Student: The target is the transcription elongation factor GreA from the Terrabacteria group, possibly just one domain of it: MDSDEVSIGKTVTFVELPDGDEEEYTIVGSAEADPFSGKISNDSPIAQALIGKVKGDEVTITTPGGDMLVKIVRVEQA
The starting nanobody, numbered sequentially along its chain, is: QVQLVESGGGLVQVGGSLRLSCVVSGSTFRGKLIGWYRQAPGKRREMVADISDLVGTEYAGSVKGRFTISRDNAKKTSYLQMNNVKPEDTGVYYCRLGRRNSYWGQGTQVTVSS

Computed backbone of the complex, before any changes:
């Protein structure tokens, strides 16, 4: 079932602006996290930046490699 | 057209060091996972190290503490620093760009000799 907001249990697709390709992550509980396979903890900085956002939002994600500006292009029930 | 070109392979003595490079062209680089894999004759290709600006780094247990993966986003290049090499490190080393839809290089040979 489709949902408007990013939350635990959702698969989020976003692109890095201005010209990045799509990246996809599923937000899960910490016990299920496996970030390099695409499952990020809802506690993670990435998930925290995305939670509560909707398709079309531009979001700044703070990463160890620096800040990234991304745009949410899809939010789907996992 | 996306291309990945590995370089820096060669013959290295046991205990020595070698630095591999992977240059990416024809694609965006920042934000994408880049990884190094290796394949010895008769064996499966195995993960050596991954790096992502989003989630950090990971290493295979067999290389942890000896190998270091890094990236230079301005040059669209990843490096694999191989220290204290062992005979079991011999193989063709490949770089990989992307997690879901991935691109691979053609590989660079590393041969560890005693």
């Amino acid at each position: 079932m489709d949902s408007d907001e990013v939350s635990i249990g959702k698969t989020v697709t976003f692109v890095e602006l201005p010209d990045g390709d799509e990246e996809e992550y599923t937000i899960v509980g910490s016990a299920e996290a496996d970030p390099f396979s695409g499952k990020i903890s809802n506690d993670s900085p990435i998930a925290q930046a995305l939670i509560g956002k909707v398709k079309g939002d531009e979001v700044t994600i703070t990463t160890p490699g620096g800040d990234m500006l991304v745009k949410i292009v899809r939010v789907e029930q996992a | 057209q996306v291309q990945l070109v590995e370089s820096g392979g060669g013959l290295v003595q046991v205990g020595g060091s070698l630095r591999l490079s992977c240059v990416v062209s024809g694609s965006t680089f920042r934000g994408k996972l880049i990884g190094w894999y290796r394949q010895a004759p008769g064996k499966r290709r195995e993960m050596v190290a991954d790096i992502s600006d989003l989630v950090g780094t990971e290493y295979a247990g067999s290389v942890k503490g000896r190998f270091t993966i890094s990236r230079d986003n301005a040059k669209k290049t990843s490096y694999l620093q191989m220290n204290n090499v062992k005979p079991e490190d011999t193989g063709v080393y490949y770089c990989r760009l992307g997690r879901r839809n991935s691109y691979w290089g053609q590989g660079t040979q590393v041969t560890v000799s005693s």

Tutor: Every structure and outcome here reflects a model's prediction of the interface rather than a laboratory measurement.

Student: What does R99K, in CDR3, do?

Tutor: It is expected to reduce affinity. The binder's Arg99 hydrogen-bonds to the backbone of target Glu24 and Ser37, and with lysine the model finds no reliable binding arrangement. The charge is the same, so the loss may come from lysine's inability to reproduce arginine's spread of hydrogen-bond donors. The starting sequence remains the working design.

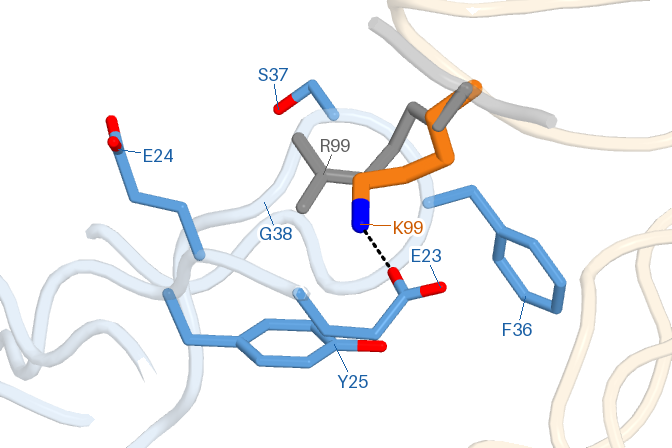
R99K near target Glu24 and Ser37, with the old side chain in gray, the new one in orange and target residues in blue. Throughout, dashed lines are the polar contacts of just the one model drawn; some don't hold up in repeat predictions, and the text doesn't count them.

Student: And E58Y, in CDR2?

Tutor: Affinity is expected to stay about the same. The binder's Glu58 rests against target Phe36, whereas tyrosine lies against Pro35. Elsewhere, binder Leu33 gains contact with Pro35, but binder Leu54 and Val55 lose target Tyr25 and Phe36, respectively. The gains and losses seem to cancel, and Glu58 stays.

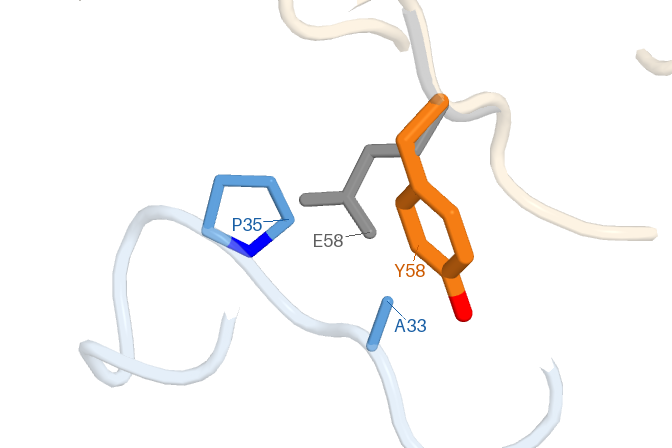
E58Y beside target Ala33 and Pro35, with the old binder laid onto the new pose.

Student: What about T28H+I34V+R99V, spanning CDR1 and CDR3?

Tutor: This mutant is expected to enhance affinity. His28 keeps threonine's packing against target Asp19 and Gly20 and adds a hydrogen bond to the Asp19 backbone. Val34 only grazes target Phe36, where isoleucine has no consistent contact. Val99 gives up arginine's hydrogen bonds to pack against target Tyr25 and Phe36, and the binder's framework Tyr37 also reaches Phe36. A compact nonpolar side chain plausibly suits those aromatic rings, though no single substitution can take the credit. All three enter the working design.

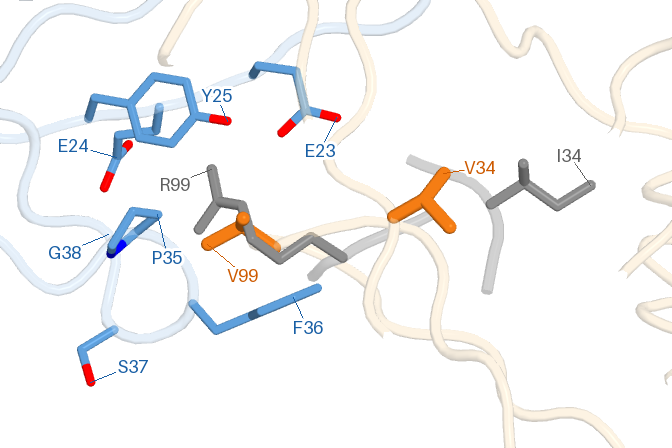
R99V and I34V with target Tyr25, Pro35 and Phe36.

Student: How does H28T+K32A+L33Q, all in CDR1, compare with that?

Tutor: Here the substitutions are expected to reduce affinity. Thr28 hydrogen-bonds to the backbone of target Asp21 instead of Asp19. Ala32 cannot make lysine's salt bridges to target Asp21 and Glu23. Gln33 hydrogen-bonds to the backbone of target Phe36 and still touches that residue, but loses Pro35. The binder also shifts. Lost charge pairing and nonpolar packing could both contribute, and none of the three is kept.

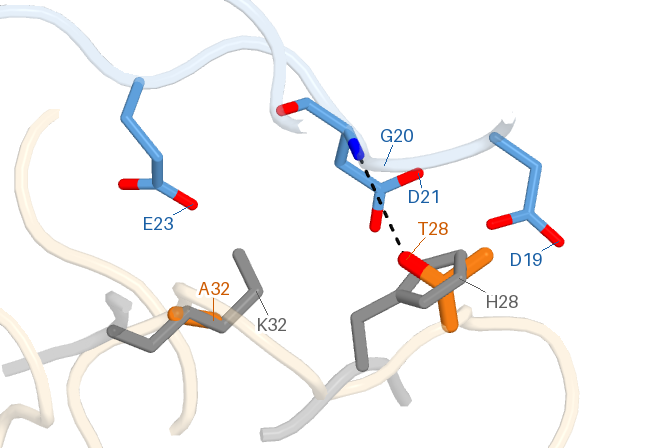
H28T and K32A near target Asp19, Gly20, Asp21 and Glu23.

Student: What happens with D53E, in CDR2?

Tutor: No real change in affinity is expected. The binder's Asp53 lies against target Thr63, and the longer glutamate adds hydrogen bonds to Thr63 and the Gly65 backbone. Such bonds may merely replace ones made with water. The working design keeps Asp53.

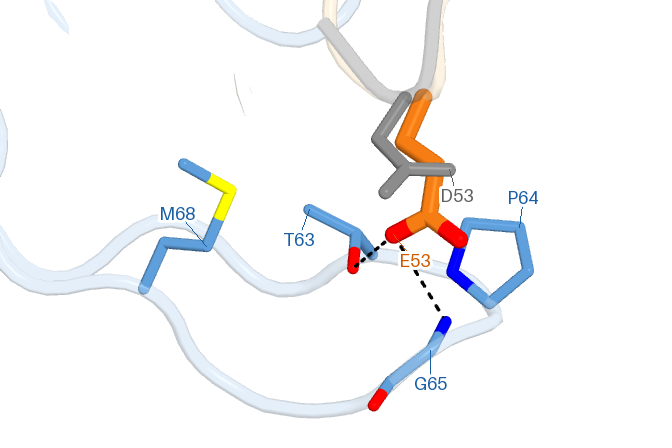
D53E beside target Thr63, Pro64 and Gly65.

Student: And L33F, in CDR1?

Tutor: That is expected to reduce affinity sharply. The binder's Leu33 sits against target Pro35 and Phe36, and with phenylalanine the complex is no longer placed with confidence. Both side chains are hydrophobic, so the larger, rigid ring probably fits poorly. Leu33 stays.

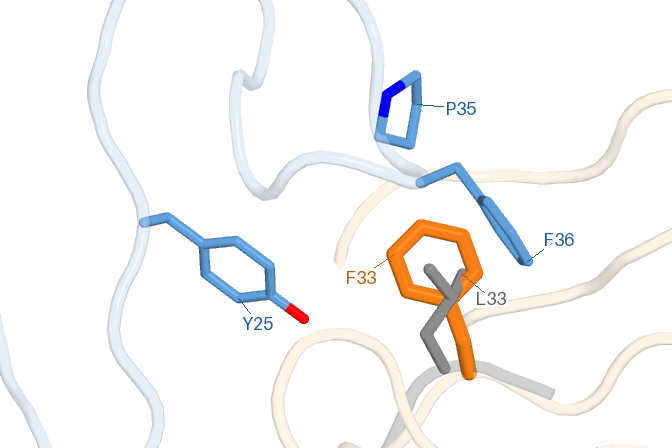
L33F with target Tyr25, Pro35 and Phe36.

Student: What does H28R+L33R+R96L, in CDR1 and CDR3, give?

Tutor: It is expected to reduce affinity greatly. In the working design, His28 bonds to the backbone of target Asp19, while Leu33 and Arg96 both touch target Phe36. The mutant has no dependable pose, so its contacts cannot be read. Putting a charge in place of the nonpolar Leu33 is one suspect among three, and the set is dropped.

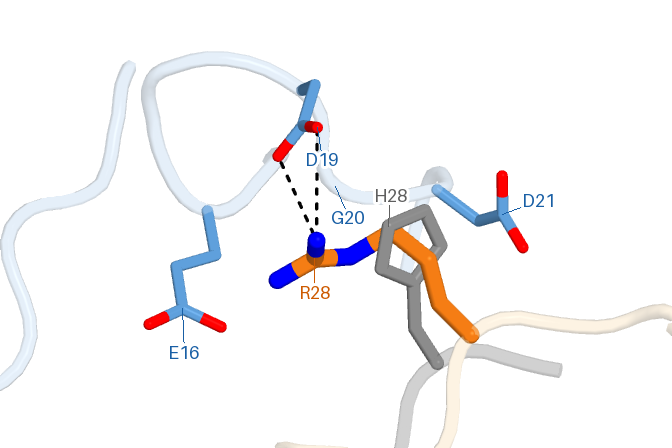
H28R near target Glu16, Asp19, Gly20 and Asp21.

Student: How about K32R, in CDR1?

Tutor: The swap is expected to reduce affinity. Arginine keeps the salt bridges to target Asp21 and Glu23 but loses lysine's packing against Asp21. That small difference is only a partial explanation, though it suggests shape matters as well as charge. Lys32 is retained.

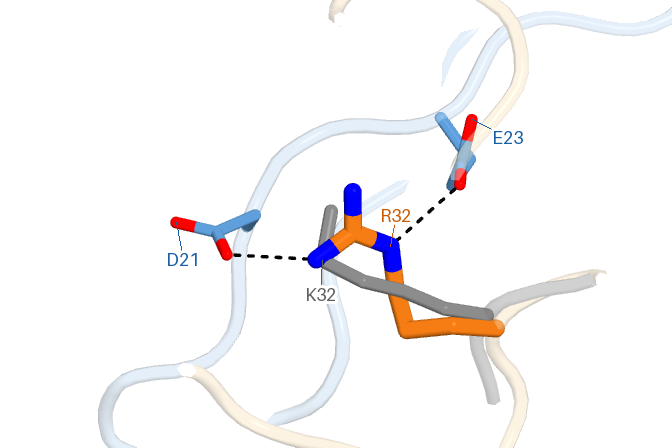
K32R with target Asp21 and Glu23.

Student: What about its neighbour, with G31H?

Tutor: This substitution is expected to enhance affinity. The binder's Gly31 only brushes target Glu16 and Met68. Histidine packs against target Phe14, Glu16, Glu23 and Met68 and hydrogen-bonds to the Asp21 backbone. Binder Val99 and Arg100 also gain backbone hydrogen bonds to Glu23, although Lys32 loses its salt bridge there. The polar ring seems to fill vacant space lined by both nonpolar and acidic residues. His31 joins the working design.

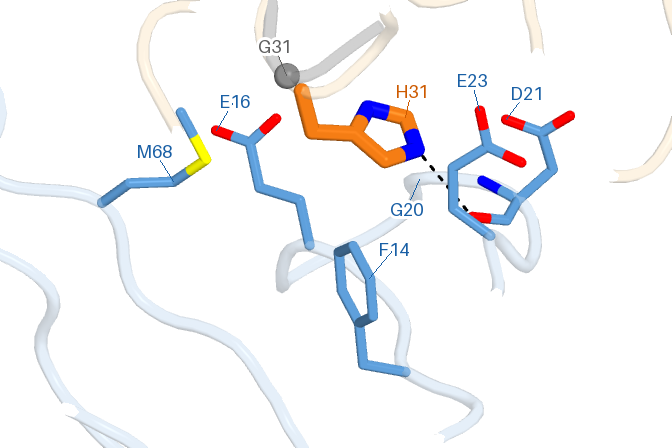
G31H among target Phe14, Glu16, Asp21, Glu23 and Met68.

Student: And L33Q+G98K+V99R, across CDR1 and CDR3?

Tutor: Together they are expected to reduce affinity by a wide margin. Gln33 holds on to target Phe36 but loses Pro35. Lys98 forms a salt bridge with target Asp21, where glycine only skims Glu23 and Phe36. Arg99 leaves Tyr25 and Phe36 for target Glu24, Ser37 and Gly38. The binder moves, and its His31 loses the bond to the Asp21 backbone. The new charge pair apparently cannot offset these losses, so the working design is unchanged.

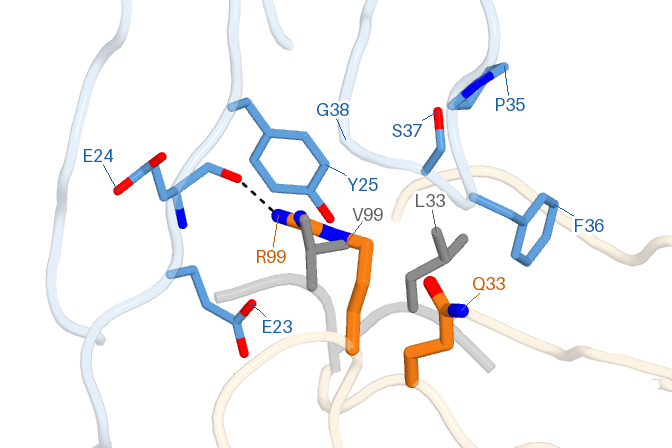
V99R and L33Q with target Glu24, Tyr25, Pro35, Phe36 and Ser37.

Student: What does L33F do now that His31 is present?

Tutor: Again it is expected to reduce affinity severely. Leucine's packing against target Pro35 and Phe36 gives way to a complex the model cannot settle on. The ring seems no easier to accommodate in this background, and leucine remains.

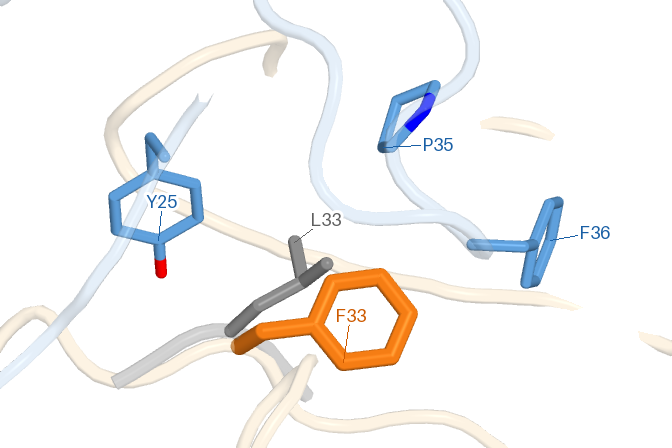
L33F beside target Tyr25, Pro35 and Phe36.

Student: How does R30N, in CDR1, fare?

Tutor: It is expected to reduce affinity drastically. The binder's Arg30 forms a salt bridge with target Glu16, hydrogen-bonds to the Asp67 backbone and lies against Met68. With asparagine, no convincing pose emerges. A short, neutral side chain presumably lacks both the reach and the charge for that job. Arg30 stays.

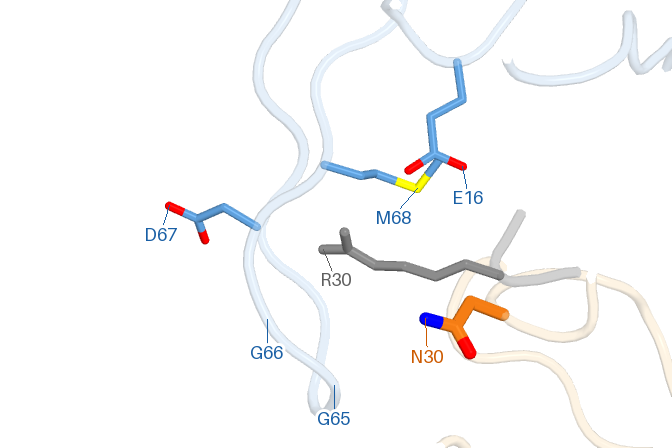
R30N near target Glu16, Asp67 and Met68.

Student: And R100L, in CDR3?

Tutor: This one is expected to enhance affinity. The binder's Arg100 makes salt bridges with target Glu22 and Glu24 but also sits close to the target's positively charged Arg74. Leucine packs along target Glu22, Glu23 and Glu24 and keeps the backbone hydrogen bond to Glu23, while binder His31 gains a further bond to target Asp21. Relief from repulsion and better packing may outweigh the salt bridges, since even glutamates have nonpolar stems to lean on. The working design takes Leu100.

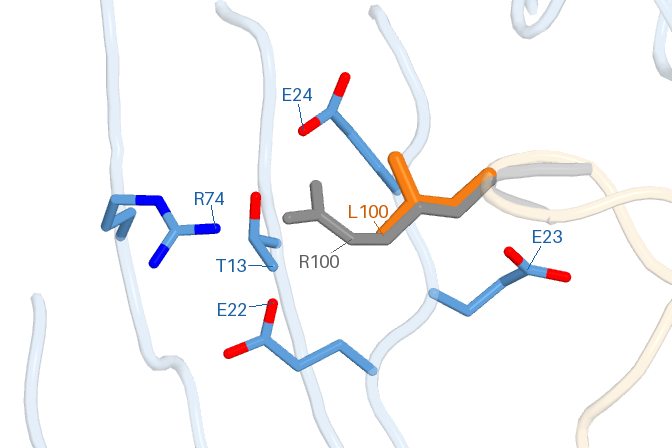
R100L with target Glu22, Glu23, Glu24 and Arg74.

Student: What comes of R30I+H31N+L54M, in CDR1 and CDR2?

Tutor: The combination is expected to reduce affinity heavily, leaving no trustworthy model of the complex. It replaces Arg30, which pairs with target Glu16; His31, which rests on target Phe14 and bonds to Asp21; and Leu54, which nestles among target Phe14, Ile46, Ile61 and Met68. Losing Arg30 could be enough, judging by R30N, so this says little about the other two. None is carried forward.

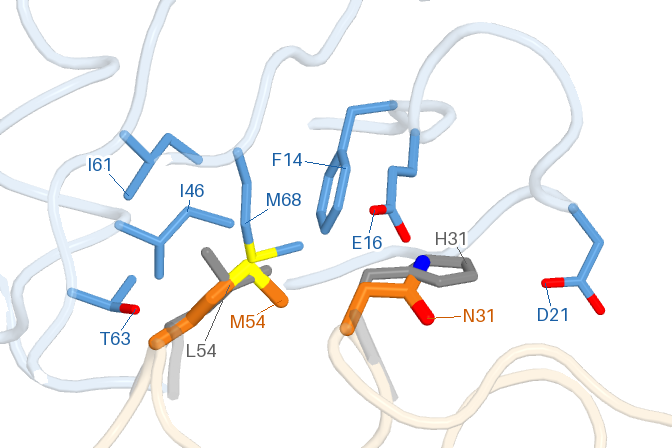
L54M and H31N with target Phe14, Glu16, Asp21, Ile46, Ile61 and Met68.

Student: What about L100I?

Tutor: Isoleucine is expected to reduce affinity. Like leucine, it packs along target Glu22, Glu23 and Glu24 and keeps the backbone bond to Glu23, so the contacts do not explain the drop. Branching closer to the backbone might fit less comfortably. Leu100 is kept.

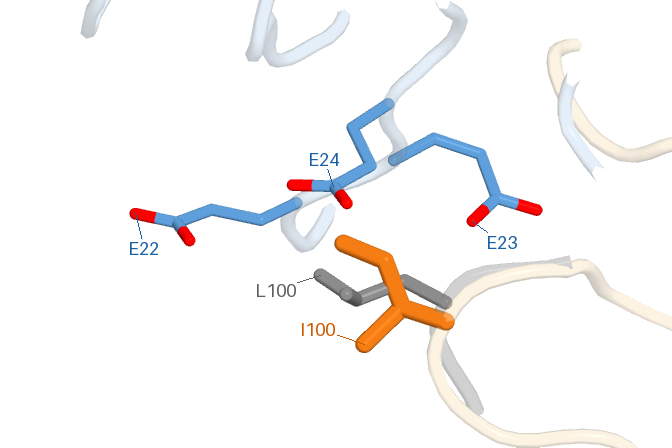
L100I beside target Glu22, Glu23 and Glu24.

Student: And L33D, in CDR1?

Tutor: Aspartate is expected to reduce affinity steeply, and the predicted pose becomes unreliable. It removes leucine's nonpolar contact with target Pro35 and Phe36 and brings a negative charge toward an acidic protein. Taken with L33F, this suggests the site needs both hydrophobicity and a particular shape. Leu33 stays.

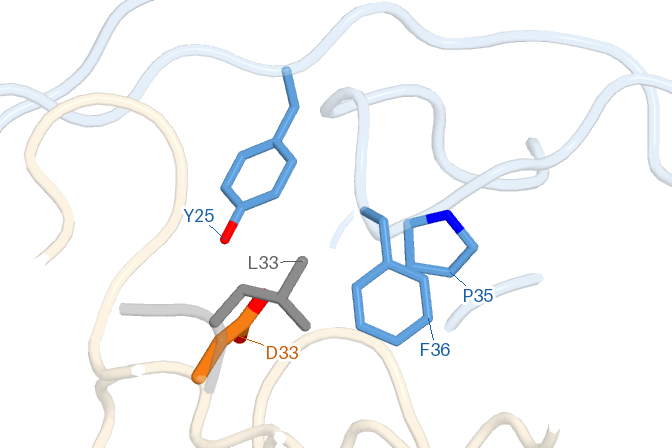
L33D near target Tyr25, Pro35 and Phe36.

Student: How does H31G+V99R+L100R, which restores three starting residues, turn out?

Tutor: It is expected to reduce affinity substantially. Gly31 loses histidine's contacts with target Phe14, Glu16 and Asp21. Arg99 turns from target Tyr25 and Phe36 toward Glu24, Ser37 and Gly38. Arg100 forms a salt bridge with Glu24 but no longer touches target Glu22 or Glu23. The pose shifts, taking binder Leu33 off target Pro35. This agrees with the earlier single substitutions at 31 and 100, though it does not isolate position 99. The working design stands.

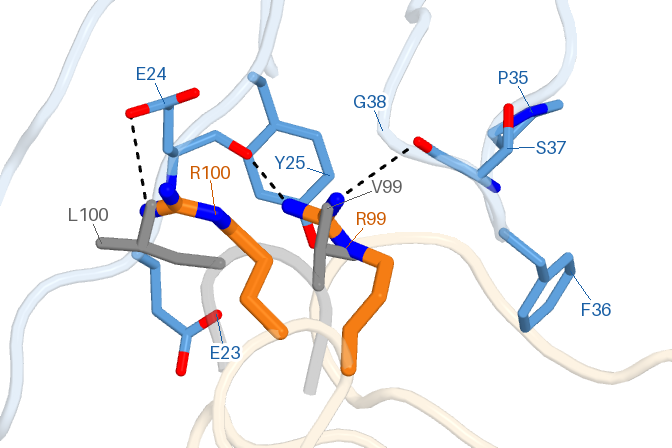
V99R and L100R with target Glu23, Glu24, Tyr25, Phe36 and Ser37.

Student: Which design is best overall?

Tutor: The one carrying T28H+G31H+I34V+R99V+R100L, which has a confidently modelled interface and is expected to bind far more strongly than the start: QVQLVESGGGLVQVGGSLRLSCVVSGSHFRHKLVGWYRQAPGKRREMVADISDLVGTEYAGSVKGRFTISRDNAKKTSYLQMNNVKPEDTGVYYCRLGVLNSYWGQGTQVTVSS

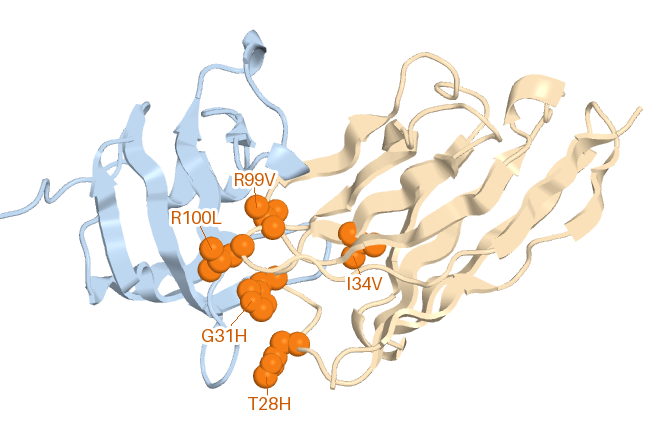
The whole final complex, with the target in pale blue, the binder in pale orange and the side chains that differ from the start as orange spheres.

Student: So what does this target want from a binder?

Tutor: The predictions favor a few well-placed polar groups in CDR1, supported by aliphatic packing. On the polar side, the binder's Arg30 reaches target Glu16 and the Asp67 backbone, His31 lies against Phe14 and bonds to Asp21, and Lys32 pairs with Asp21. His28 adds a bond to the Asp19 backbone, though its own contribution is not isolated.

For packing, they favor binder Leu33 against target Pro35 and Phe36, and Leu100 along Glu22 to Glu24. Binder Val99 on target Tyr25 and Phe36, and Leu54 among Phe14, Ile46, Ile61 and Met68, also look well suited, but each is varied only alongside other positions. Binder positions 53 and 58 tolerate the substitutions tried without an expected gain.

The predictions argue against a bulky ring or a charge at binder position 33, shortening Arg30, or returning position 31 to glycine. Even K32R and L100I are expected to cost affinity. Although the target is acidic, positive charge is not favored everywhere: at position 100, near the target's Arg74, leucine is predicted to do better than arginine.